# Nanobody variants against myoneurin

The target is myoneurin from Cacopsylla melanoneura.

Target sequence: MPPASPLMGNNIRGSSVQYTCVHCAAFSTPDIDAMVSHCKSCPYMPRPDAYRCKYVCNVCTYGAYKIAAIKAHIFSHTGEKPFKCDFCEYACANKCSLSMHVRINH

Starting nanobody, numbered sequentially along the chain: QVQLVESGGGLVQAGGSLRLSCVVSGSIFSTSTFGWYRQAPGKQRELVAAINYDGLTNYVDSVKGRFTISKDNAKKTVYLQMNSLKPEDTADYFCNLQSPTEPGLNVWGQGTQVTVSS

Computed backbone of the complex, before any changes:
Amino acid sequence: MPPASPLMGNNIRGSSVQYTCVHCAAFSTPDIDAMVSHCKSCPYMPRPDAYRCKYVCNVCTYGAYKIAAIKAHIFSHTGEKPFKCDFCEYACANKCSLSMHVRINH
Amino acid sequence: QVQLVESGGGLVQAGGSLRLSCVVSGSIFSTSTFGWYRQAPGKQRELVAAINYDGLTNYVDSVKGRFTISKDNAKKTVYLQMNSLKPEDTADYFCNLQSPTEPGLNVWGQGTQVTVSS
């Protein structure tokens, strides 16, 4: 059976992650900060509580108030771990988790 | 397991029409967002039209007024009606599915070729 085309996308391609919005169906970007801005502004995202849902996840209905929280949540969907330990192979999706790891193990 | 099967591609003269179909297996259809994408040789894949889980539609400017995306929940099928076809519409067309109820789900069909001759 021939392999799927390398151009048949999912959310990770080549050297960059491609974030898409399931709510509006029209926004896509490889830039996490651009997607976070969209998570705040997309009119098609459900925001039942304006304060708790200041940002809504691009691929589910999770809402967050803080940028760090929505970023960590989006990274949990993609498997990205952008916070890397300088001393070992540890990596995580949250700056606070990296700080704790370094304090405890180094 | 969710699968998408596209059909309806073919050879058509400029000015003609085609209707693409994307049949979806599985129970997730009614809560899903669908997109039609296309890719011509040597070009990047681009979104053509999309319909979200609430029925909201979006189109790229180059097809607006000529193409219509729709869905039939009973048949679990998404359609792309393509009218006033131009040679620049020649591409492989792919159906895509995502759903907010299954985060991370991102399913593609195998594609169907559309060729528009002058």
């Amino acid at each position: 059976m021939p392999p799927a085309s390398p151009l048949m996308g999912n959310n990770i391609r080549g050297s960059s992650v491609q974030y898409t919005c399931v709510h509006c169906a029209a926004f896509s970007t490889p830039d996490i900060d651009a997607m976070v801005s969209h998570c705040k502004s997309c009119p098609y995202m459900p925001r039942p509580d304006a304060y708790r849902c200041k940002y809504v996840c691009n691929v589910c209905t999770y809402g967050a108030y803080k940028i760090a929280a929505i970023k960590a949540h989006i990274f949990s969907h993609t498997g990205e771990k952008p916070f890397k330990c300088d001393f070992c192979e540890y990596a995580c999706a949250n700056k606070c988790s990296l700080s704790m790891h370094v304090r405890i193990n180094h | 397991q969710v699968q998408l099967v596209e059909s309806g591609g073919g050879l058509v003269q400029a000015g003609g029409s085609l209707r693409l179909s994307c049949v979806v297996s599985g129970s997730i259809f009614s809560t899903s967002t669908f997109g039609w994408y296309r890719q011509a040789p040597g070009k990047q894949r681009e979104l053509v039209a999309a319909i979200n889980y609430d029925g909201l539609t979006n189109y790229v400017d180059s097809v607006k007024g000529r193409f219509t995306i729709s869905k039939d929940n009973a048949k679990k099928t998404v359609y792309l009606q393509m009218n006033s076809l131009k040679p620049e519409d020649t591409a492989d067309y792919f159906c895509n599915l995502q759903s907010p109820t299954e985060p991370g789900l991102n399913v593609w069909g195998q594609g169907t070729q559309v060729t528009v001759s002058s």

All structures and binding effects here are computed rather than measured, and they may be mistaken.

## CDR2 and its CDR3 neighbours

Q: In the nanobody's CDR2, Leu56 rests against target Tyr44, while Asn58 hydrogen-bonds to the backbone of target Cys24 and touches Ala26. Which is predicted to bind more strongly, the p.Leu56Asp and p.Asn58Val variant or the starting design?

A: The starting design, by far, so it is the current lead. The variant cannot be placed reliably on the target. Aspartate brings charge to an aromatic contact and valine has no hydrogen-bonding side chain, so either could be responsible.

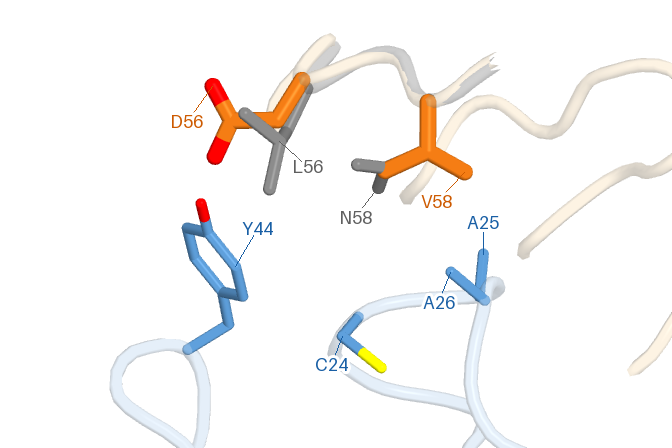
The p.Asn58Val and p.Leu56Asp variant is laid onto the earlier pose near target Cys24, Ala25, Ala26 and Tyr44, with old side chains gray, new ones orange and target residues blue. These views use one predicted model apiece and draw its polar contacts as dashes; only those that persist from model to model count as bonds in the text.

Q: Ser99 in CDR3 only grazes target Val22 and Val59. What verdict describes the predicted effect of p.Ser99Tyr on binding?

A: Decline, and a large one. No dependable binding geometry emerges. The site may lack room for an aromatic ring.

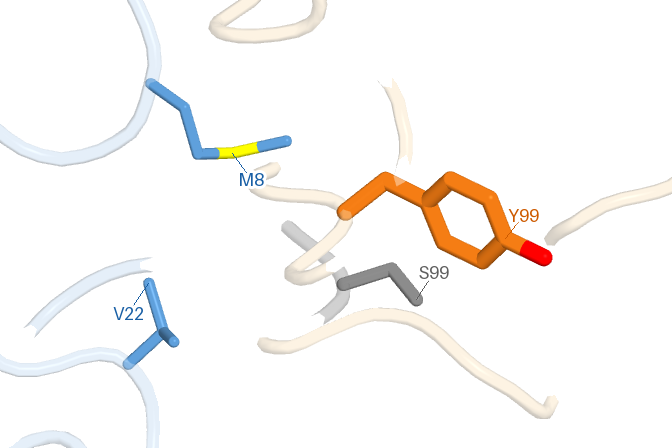
The p.Ser99Tyr substitution is shown with target Met8 and Val22.

Q: Tyr53 in CDR2 lies against target His23 and hydrogen-bonds to it, while Asn106 in CDR3 brushes target Gly9 and Asn10. Do p.Tyr53Phe and p.Asn106Gly together improve the fit?

A: No, predicted binding worsens sharply, and the variant's position is uncertain. Phenylalanine lacks tyrosine's hydroxyl and glycine may loosen CDR3, but this pairing cannot separate those effects.

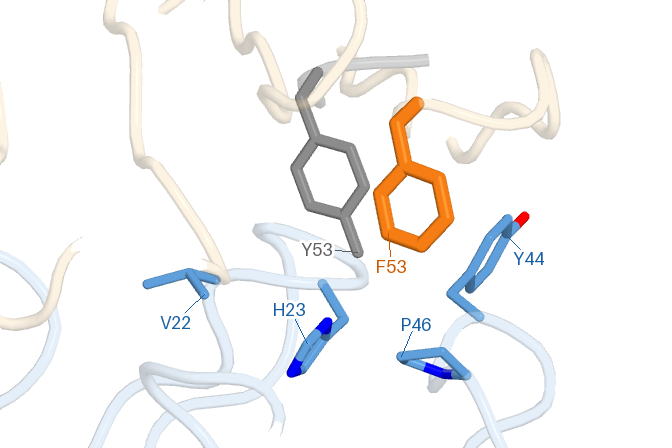
The p.Tyr53Phe substitution is shown with target Val22, His23, Tyr44 and Pro46.

Q: The substitution p.Tyr53His puts a different ring in place of the nanobody's contact with target His23. Is the variant or the current lead expected to bind more strongly?

A: The current lead. The variant has no well-defined placement. Histidine is aromatic and can hydrogen-bond, but it may be too short to reach as tyrosine does.

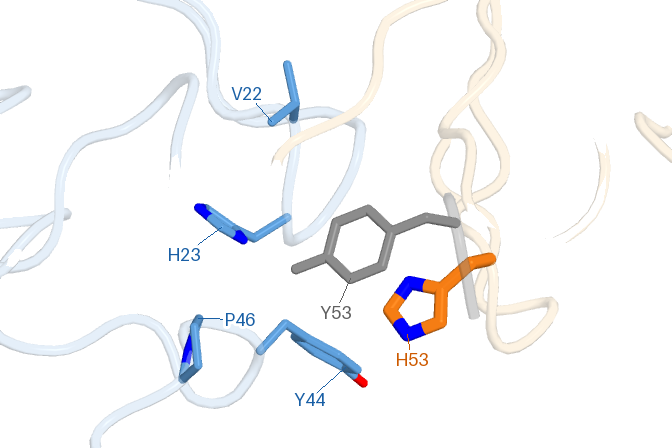
The p.Tyr53His substitution is shown with target Val22, His23, Tyr44 and Pro46.

Q: Tyr53 bonds to target His23, and Asn58 to the backbone of target Cys24. What is the predicted consequence of p.Tyr53Leu with p.Asn58Lys?

A: Decline, a steep one, with no trustworthy model of the complex. Leucine's side chain cannot hydrogen-bond, and lysine is longer than asparagine and charged. The loss could come from either or both.

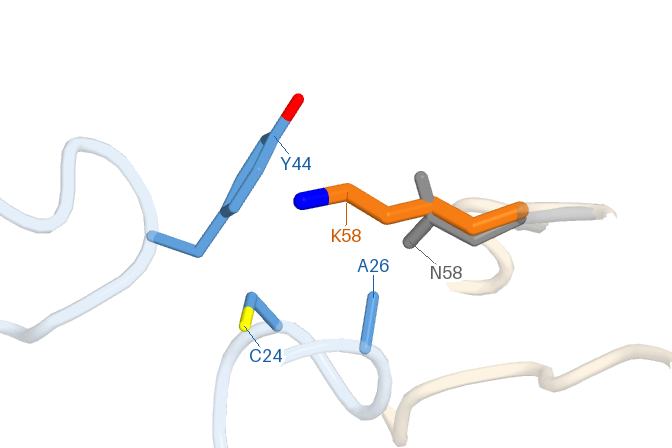
The p.Asn58Lys substitution is laid onto the earlier pose beside target Cys24, Ala26 and Tyr44.

Q: Does p.Ser99Gly, which removes the nanobody side chain that skims target Val22 and Val59, improve complementarity?

A: No, binding is predicted to worsen, and the pose is unresolved. Since both tyrosine and glycine lose ground here, serine may be small enough to fit while keeping the loop steadier than glycine would.

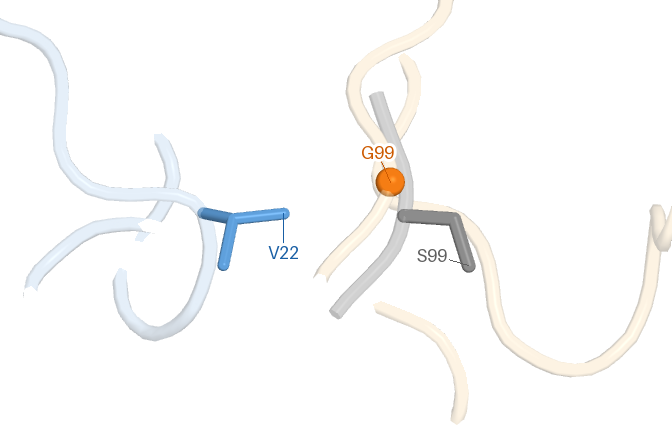
The p.Ser99Gly substitution is laid onto the earlier pose beside target Val22.

Q: Leu56 makes a nonpolar contact with target Tyr44. How does p.Leu56Met rank against the current lead in predicted binding?

A: They look equivalent, so the lead stays. The pose shifts, but Met56 still leans on target Tyr44. One hydrophobic side chain seems able to stand in for the other.

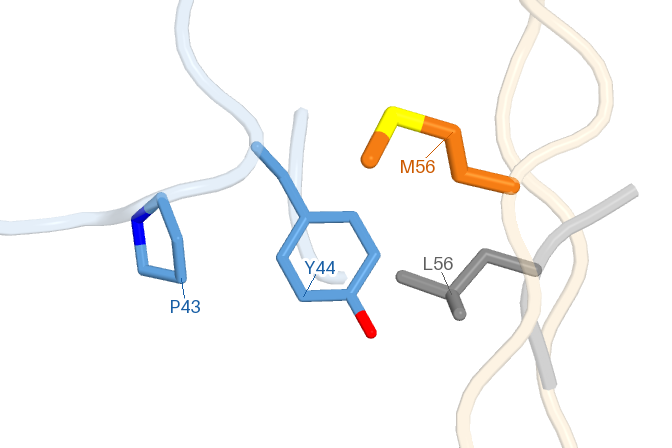
The p.Leu56Met substitution is shown with target Pro43 and Tyr44.

Q: What verdict sums up the predicted effect of p.Tyr53Gln, which replaces the ring that touches and bonds to target His23?

A: Decline, by a wide margin. The variant finds no convincing position. Glutamine can hydrogen-bond, so that ability alone appears insufficient, and the site probably needs tyrosine's shape and reach too.

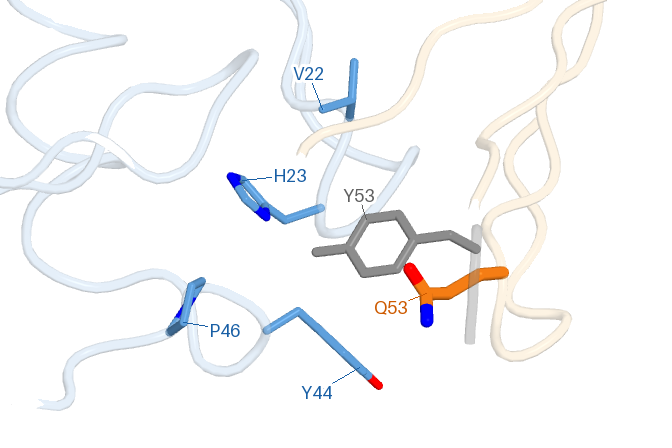
The p.Tyr53Gln substitution is shown with target Val22, His23, Tyr44 and Pro46.

## Position 98 and the CDR3 loop

Q: Gln98 in CDR3 hydrogen-bonds to target Thr20, and Leu56 sits against target Tyr44. Does combining p.Leu56Met with p.Gln98Met improve the interface?

A: Yes, predicted binding improves, and this variant becomes the current lead. Met98 gives up the hydrogen bond and nestles against target Thr20, Val22 and Ala25, while Met56 keeps the Tyr44 contact. The pose shifts: the backbone of nanobody Thr57 now bonds to target Tyr44, and nanobody Thr33 and Ala50 lose touch with target Ala25. Because p.Leu56Met alone was neutral, the gain probably comes from Met98 covering a largely nonpolar patch.

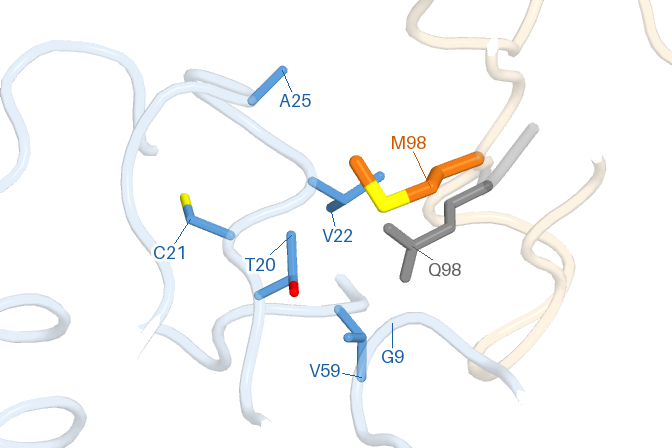
The p.Gln98Met substitution is shown with target Thr20, Cys21, Val22 and Ala25 among its neighbours.

Q: Met98 lies across target Thr20, Val22 and Ala25. Which is expected to bind more strongly, the p.Met98His variant or the current lead?

A: The current lead, by a large margin. No reliable pose is found for the variant. A rigid, polar ring probably cannot follow this surface as flexible methionine does.

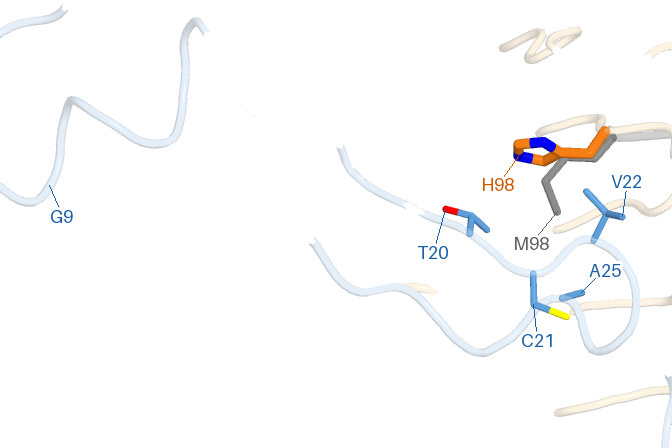
The p.Met98His substitution is shown with target Thr20, Cys21, Val22 and Ala25 among its neighbours.

Q: Thr101 in CDR3 has no steady contact with the target. What is the predicted effect of p.Thr101Arg?

A: None. Arg101 also makes no lasting contact, which may explain why its size and charge matter so little. The substitution is not carried forward.

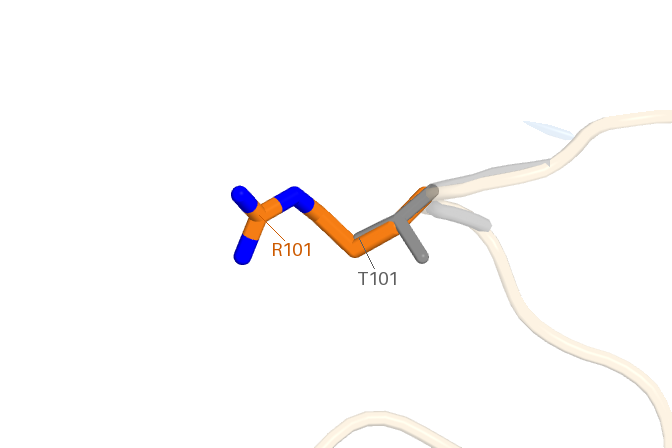
The p.Thr101Arg substitution is shown, with no target residue close enough to draw.

## The edges of the interface

Q: Asp54 in CDR2 makes no consistent contact with the target. Does p.Asp54Ala improve the design?

A: Yes, binding is predicted to improve, and the variant becomes the current lead. Ala54 does not engage the target either, so contacts do not explain the gain. Removing a charge next to nanobody Tyr53 might help indirectly.

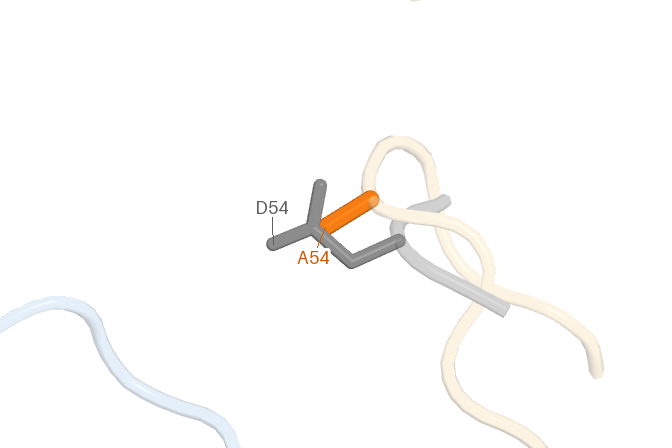
The p.Asp54Ala substitution is shown, with no target residue near enough to appear.

Q: Thr57 in CDR2 bonds to target Tyr44 through its own backbone, and Glu102 in CDR3 has no stable target contact. How does p.Thr57Leu with p.Glu102Arg rank against the current lead?

A: The variant is predicted to bind more strongly and takes over as lead. Leu57 keeps the backbone bond, and Arg102 stays clear of the target. Elsewhere, nanobody Tyr53 gains contact with target Val22, and nanobody Asn58 gains a hydrogen bond to target Tyr44. CDR2 may be better seated, although neither substitution can be credited alone.

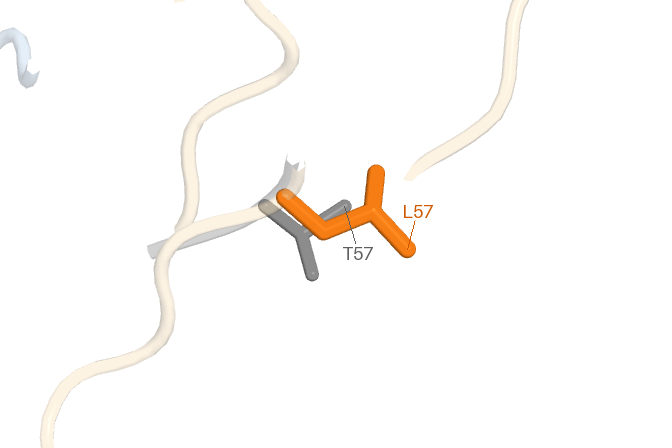
The p.Thr57Leu substitution is shown, with no target residue close enough to draw.

Q: In the current lead, Asn106 lightly touches target Thr20. What verdict describes the predicted consequence of p.Asn106Gly alone?

A: Decline, and a large one. Gly106 has no steady target contact, but losing so light a touch hardly explains the drop. Asparagine may help hold CDR3 in shape.

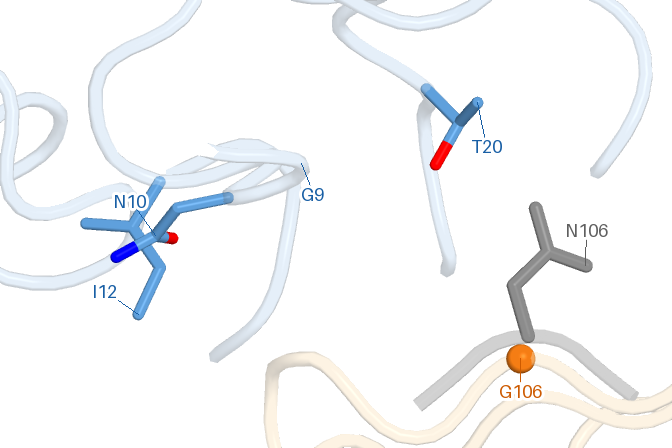
The p.Asn106Gly substitution is shown with target Gly9, Asn10, Ile12 and Thr20.

## Contacts around target His23, Tyr44 and Thr20

Q: Tyr53 now touches target Val22 and His23 and bonds to His23. Asn58 bonds to the target's Cys24 backbone and to Tyr44, which it also rests against. Do p.Tyr53Phe and p.Asn58Arg improve complementarity?

A: No, predicted binding falls steeply, leaving no credible pose. The pair removes tyrosine's hydroxyl and swaps a compact amide for a long, charged side chain. Both could disrupt hydrogen bonds, and their shares are unknown.

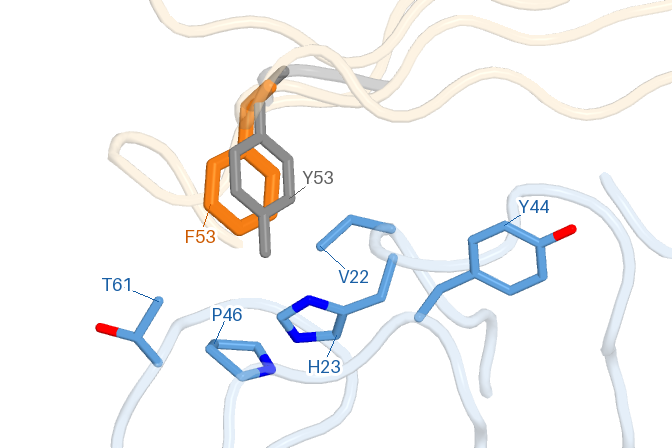
The p.Tyr53Phe substitution is shown with target Val22, His23, Tyr44, Pro46 and Thr61.

Q: Met56 rests on target Tyr44, and Met98 on target Val22 and Ala25. Which is predicted to bind more strongly, the p.Met56Arg and p.Met98Arg variant or the current lead?

A: The current lead. Arg56 still touches target Tyr44 and adds a hydrogen bond to the Pro43 backbone. Arg98 touches and bonds to target Thr20 instead of covering Val22 and Ala25. The new polar contacts may not repay the lost nonpolar ones, although neither substitution is tested alone.

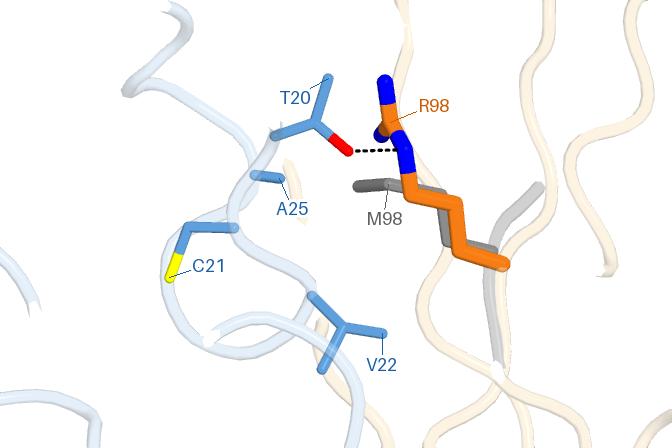
The p.Met98Arg substitution is shown with target Thr20, Cys21, Val22 and Ala25.

Q: The same methionines, on target Tyr44 and on target Val22 and Ala25, are replaced by p.Met56Gly and p.Met98Arg. What is the predicted effect?

A: Decline, this time a severe one. Arg98 again engages target Thr20, but Gly56 scarcely reaches Tyr44. Nanobody Leu47 loses target Ala25, Tyr53 loses target Val22, and Asn58 loses its bond to target Tyr44, while nanobody Trp108 picks up target Pro2. This variant differs from the previous one only at position 56, suggesting that a substantial side chain there supports the surrounding contacts.

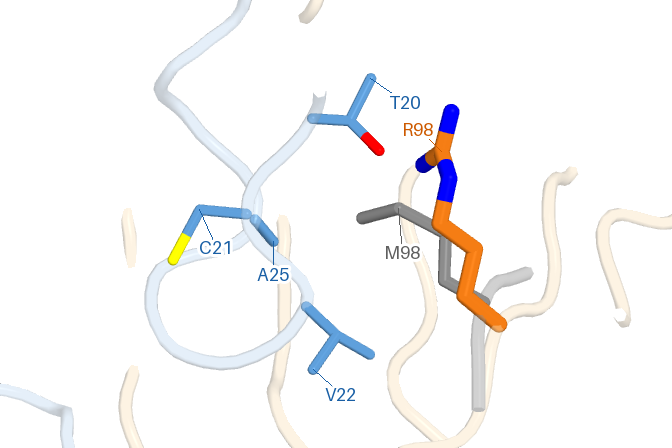
The p.Met98Arg substitution of this variant is shown with target Thr20, Cys21, Val22 and Ala25.

Q: Asn58 hydrogen-bonds to the target's Cys24 backbone and to Tyr44, and also lies against that tyrosine. Does p.Asn58Phe improve the fit?

A: No, binding is predicted to worsen. Phe58 touches target Ala26 but makes none of asparagine's hydrogen bonds, and nanobody Tyr53 loses contact with target Val22. Taken with the valine, lysine and arginine variants, this suggests that a short polar side chain suits the site.

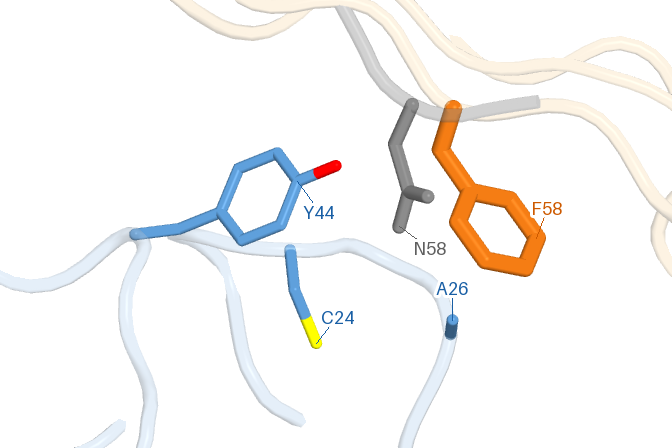
The p.Asn58Phe substitution is shown with target Cys24, Ala26 and Tyr44.

Q: Met56 leans on target Tyr44, and Asn106 grazes target Thr20. How does p.Met56Asp with p.Asn106Asp rank against the current lead?

A: The current lead is predicted to bind far more strongly, and the variant cannot be positioned with confidence. Aspartate probably suits the Tyr44 contact poorly, as the earlier variant containing Asp56 also suggests, but the change at position 106 could contribute.

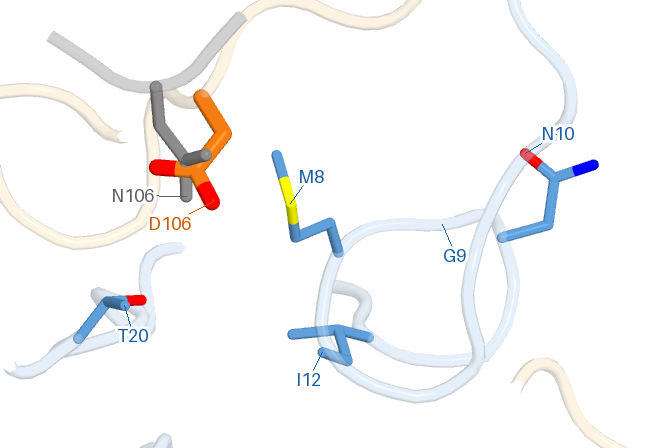
The p.Asn106Asp substitution is shown with target Met8, Gly9, Asn10, Ile12 and Thr20.

## The whole interface

The best design overall carries p.Asp54Ala, p.Leu56Met, p.Thr57Leu, p.Gln98Met and p.Glu102Arg. Its predicted binding is far better than the starting design's, and its modelled interface is moderately confident.

Final nanobody: QVQLVESGGGLVQAGGSLRLSCVVSGSIFSTSTFGWYRQAPGKQRELVAAINYAGMLNYVDSVKGRFTISKDNAKKTVYLQMNSLKPEDTADYFCNLMSPTRPGLNVWGQGTQVTVSS

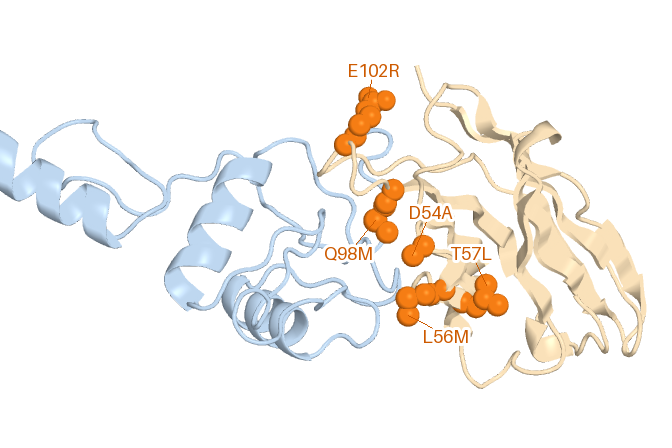
The final complex is shown with the target pale blue, the nanobody pale orange, and side chains that differ from the start as orange spheres.

The predictions favor a binder that hydrogen-bonds along the target's backbone from Val22 to Ala25. Nanobody Thr33, Asn52, Asn58 and Tyr37 bond to target Val22, His23, Cys24 and Ala25, respectively. Tyrosine is preferred at nanobody position 53, against target His23, and asparagine at 58, where it joins the Leu57 backbone in bonding to target Tyr44. Every variant that replaces Tyr53 or Asn58 fares worse.

Around these bonds, the models favor nonpolar side chains: methionine or leucine at 56 against target Tyr44, and methionine at 98 over target Val22 and Ala25. Nanobody Leu47 covers target Ala25 and Ala26, Pro100 meets target Val22, and Pro103 meets target Val59 and His77, although these positions are untested. Ala54 and the Leu57 and Arg102 pair are also favored, apparently through indirect effects.

The predictions argue against histidine at 98 and glycine at 56 and, from paired substitutions only, against charge at either position. They also favor keeping Ser99 and Asn106, where replacements are costly even though the original residues hardly meet the target.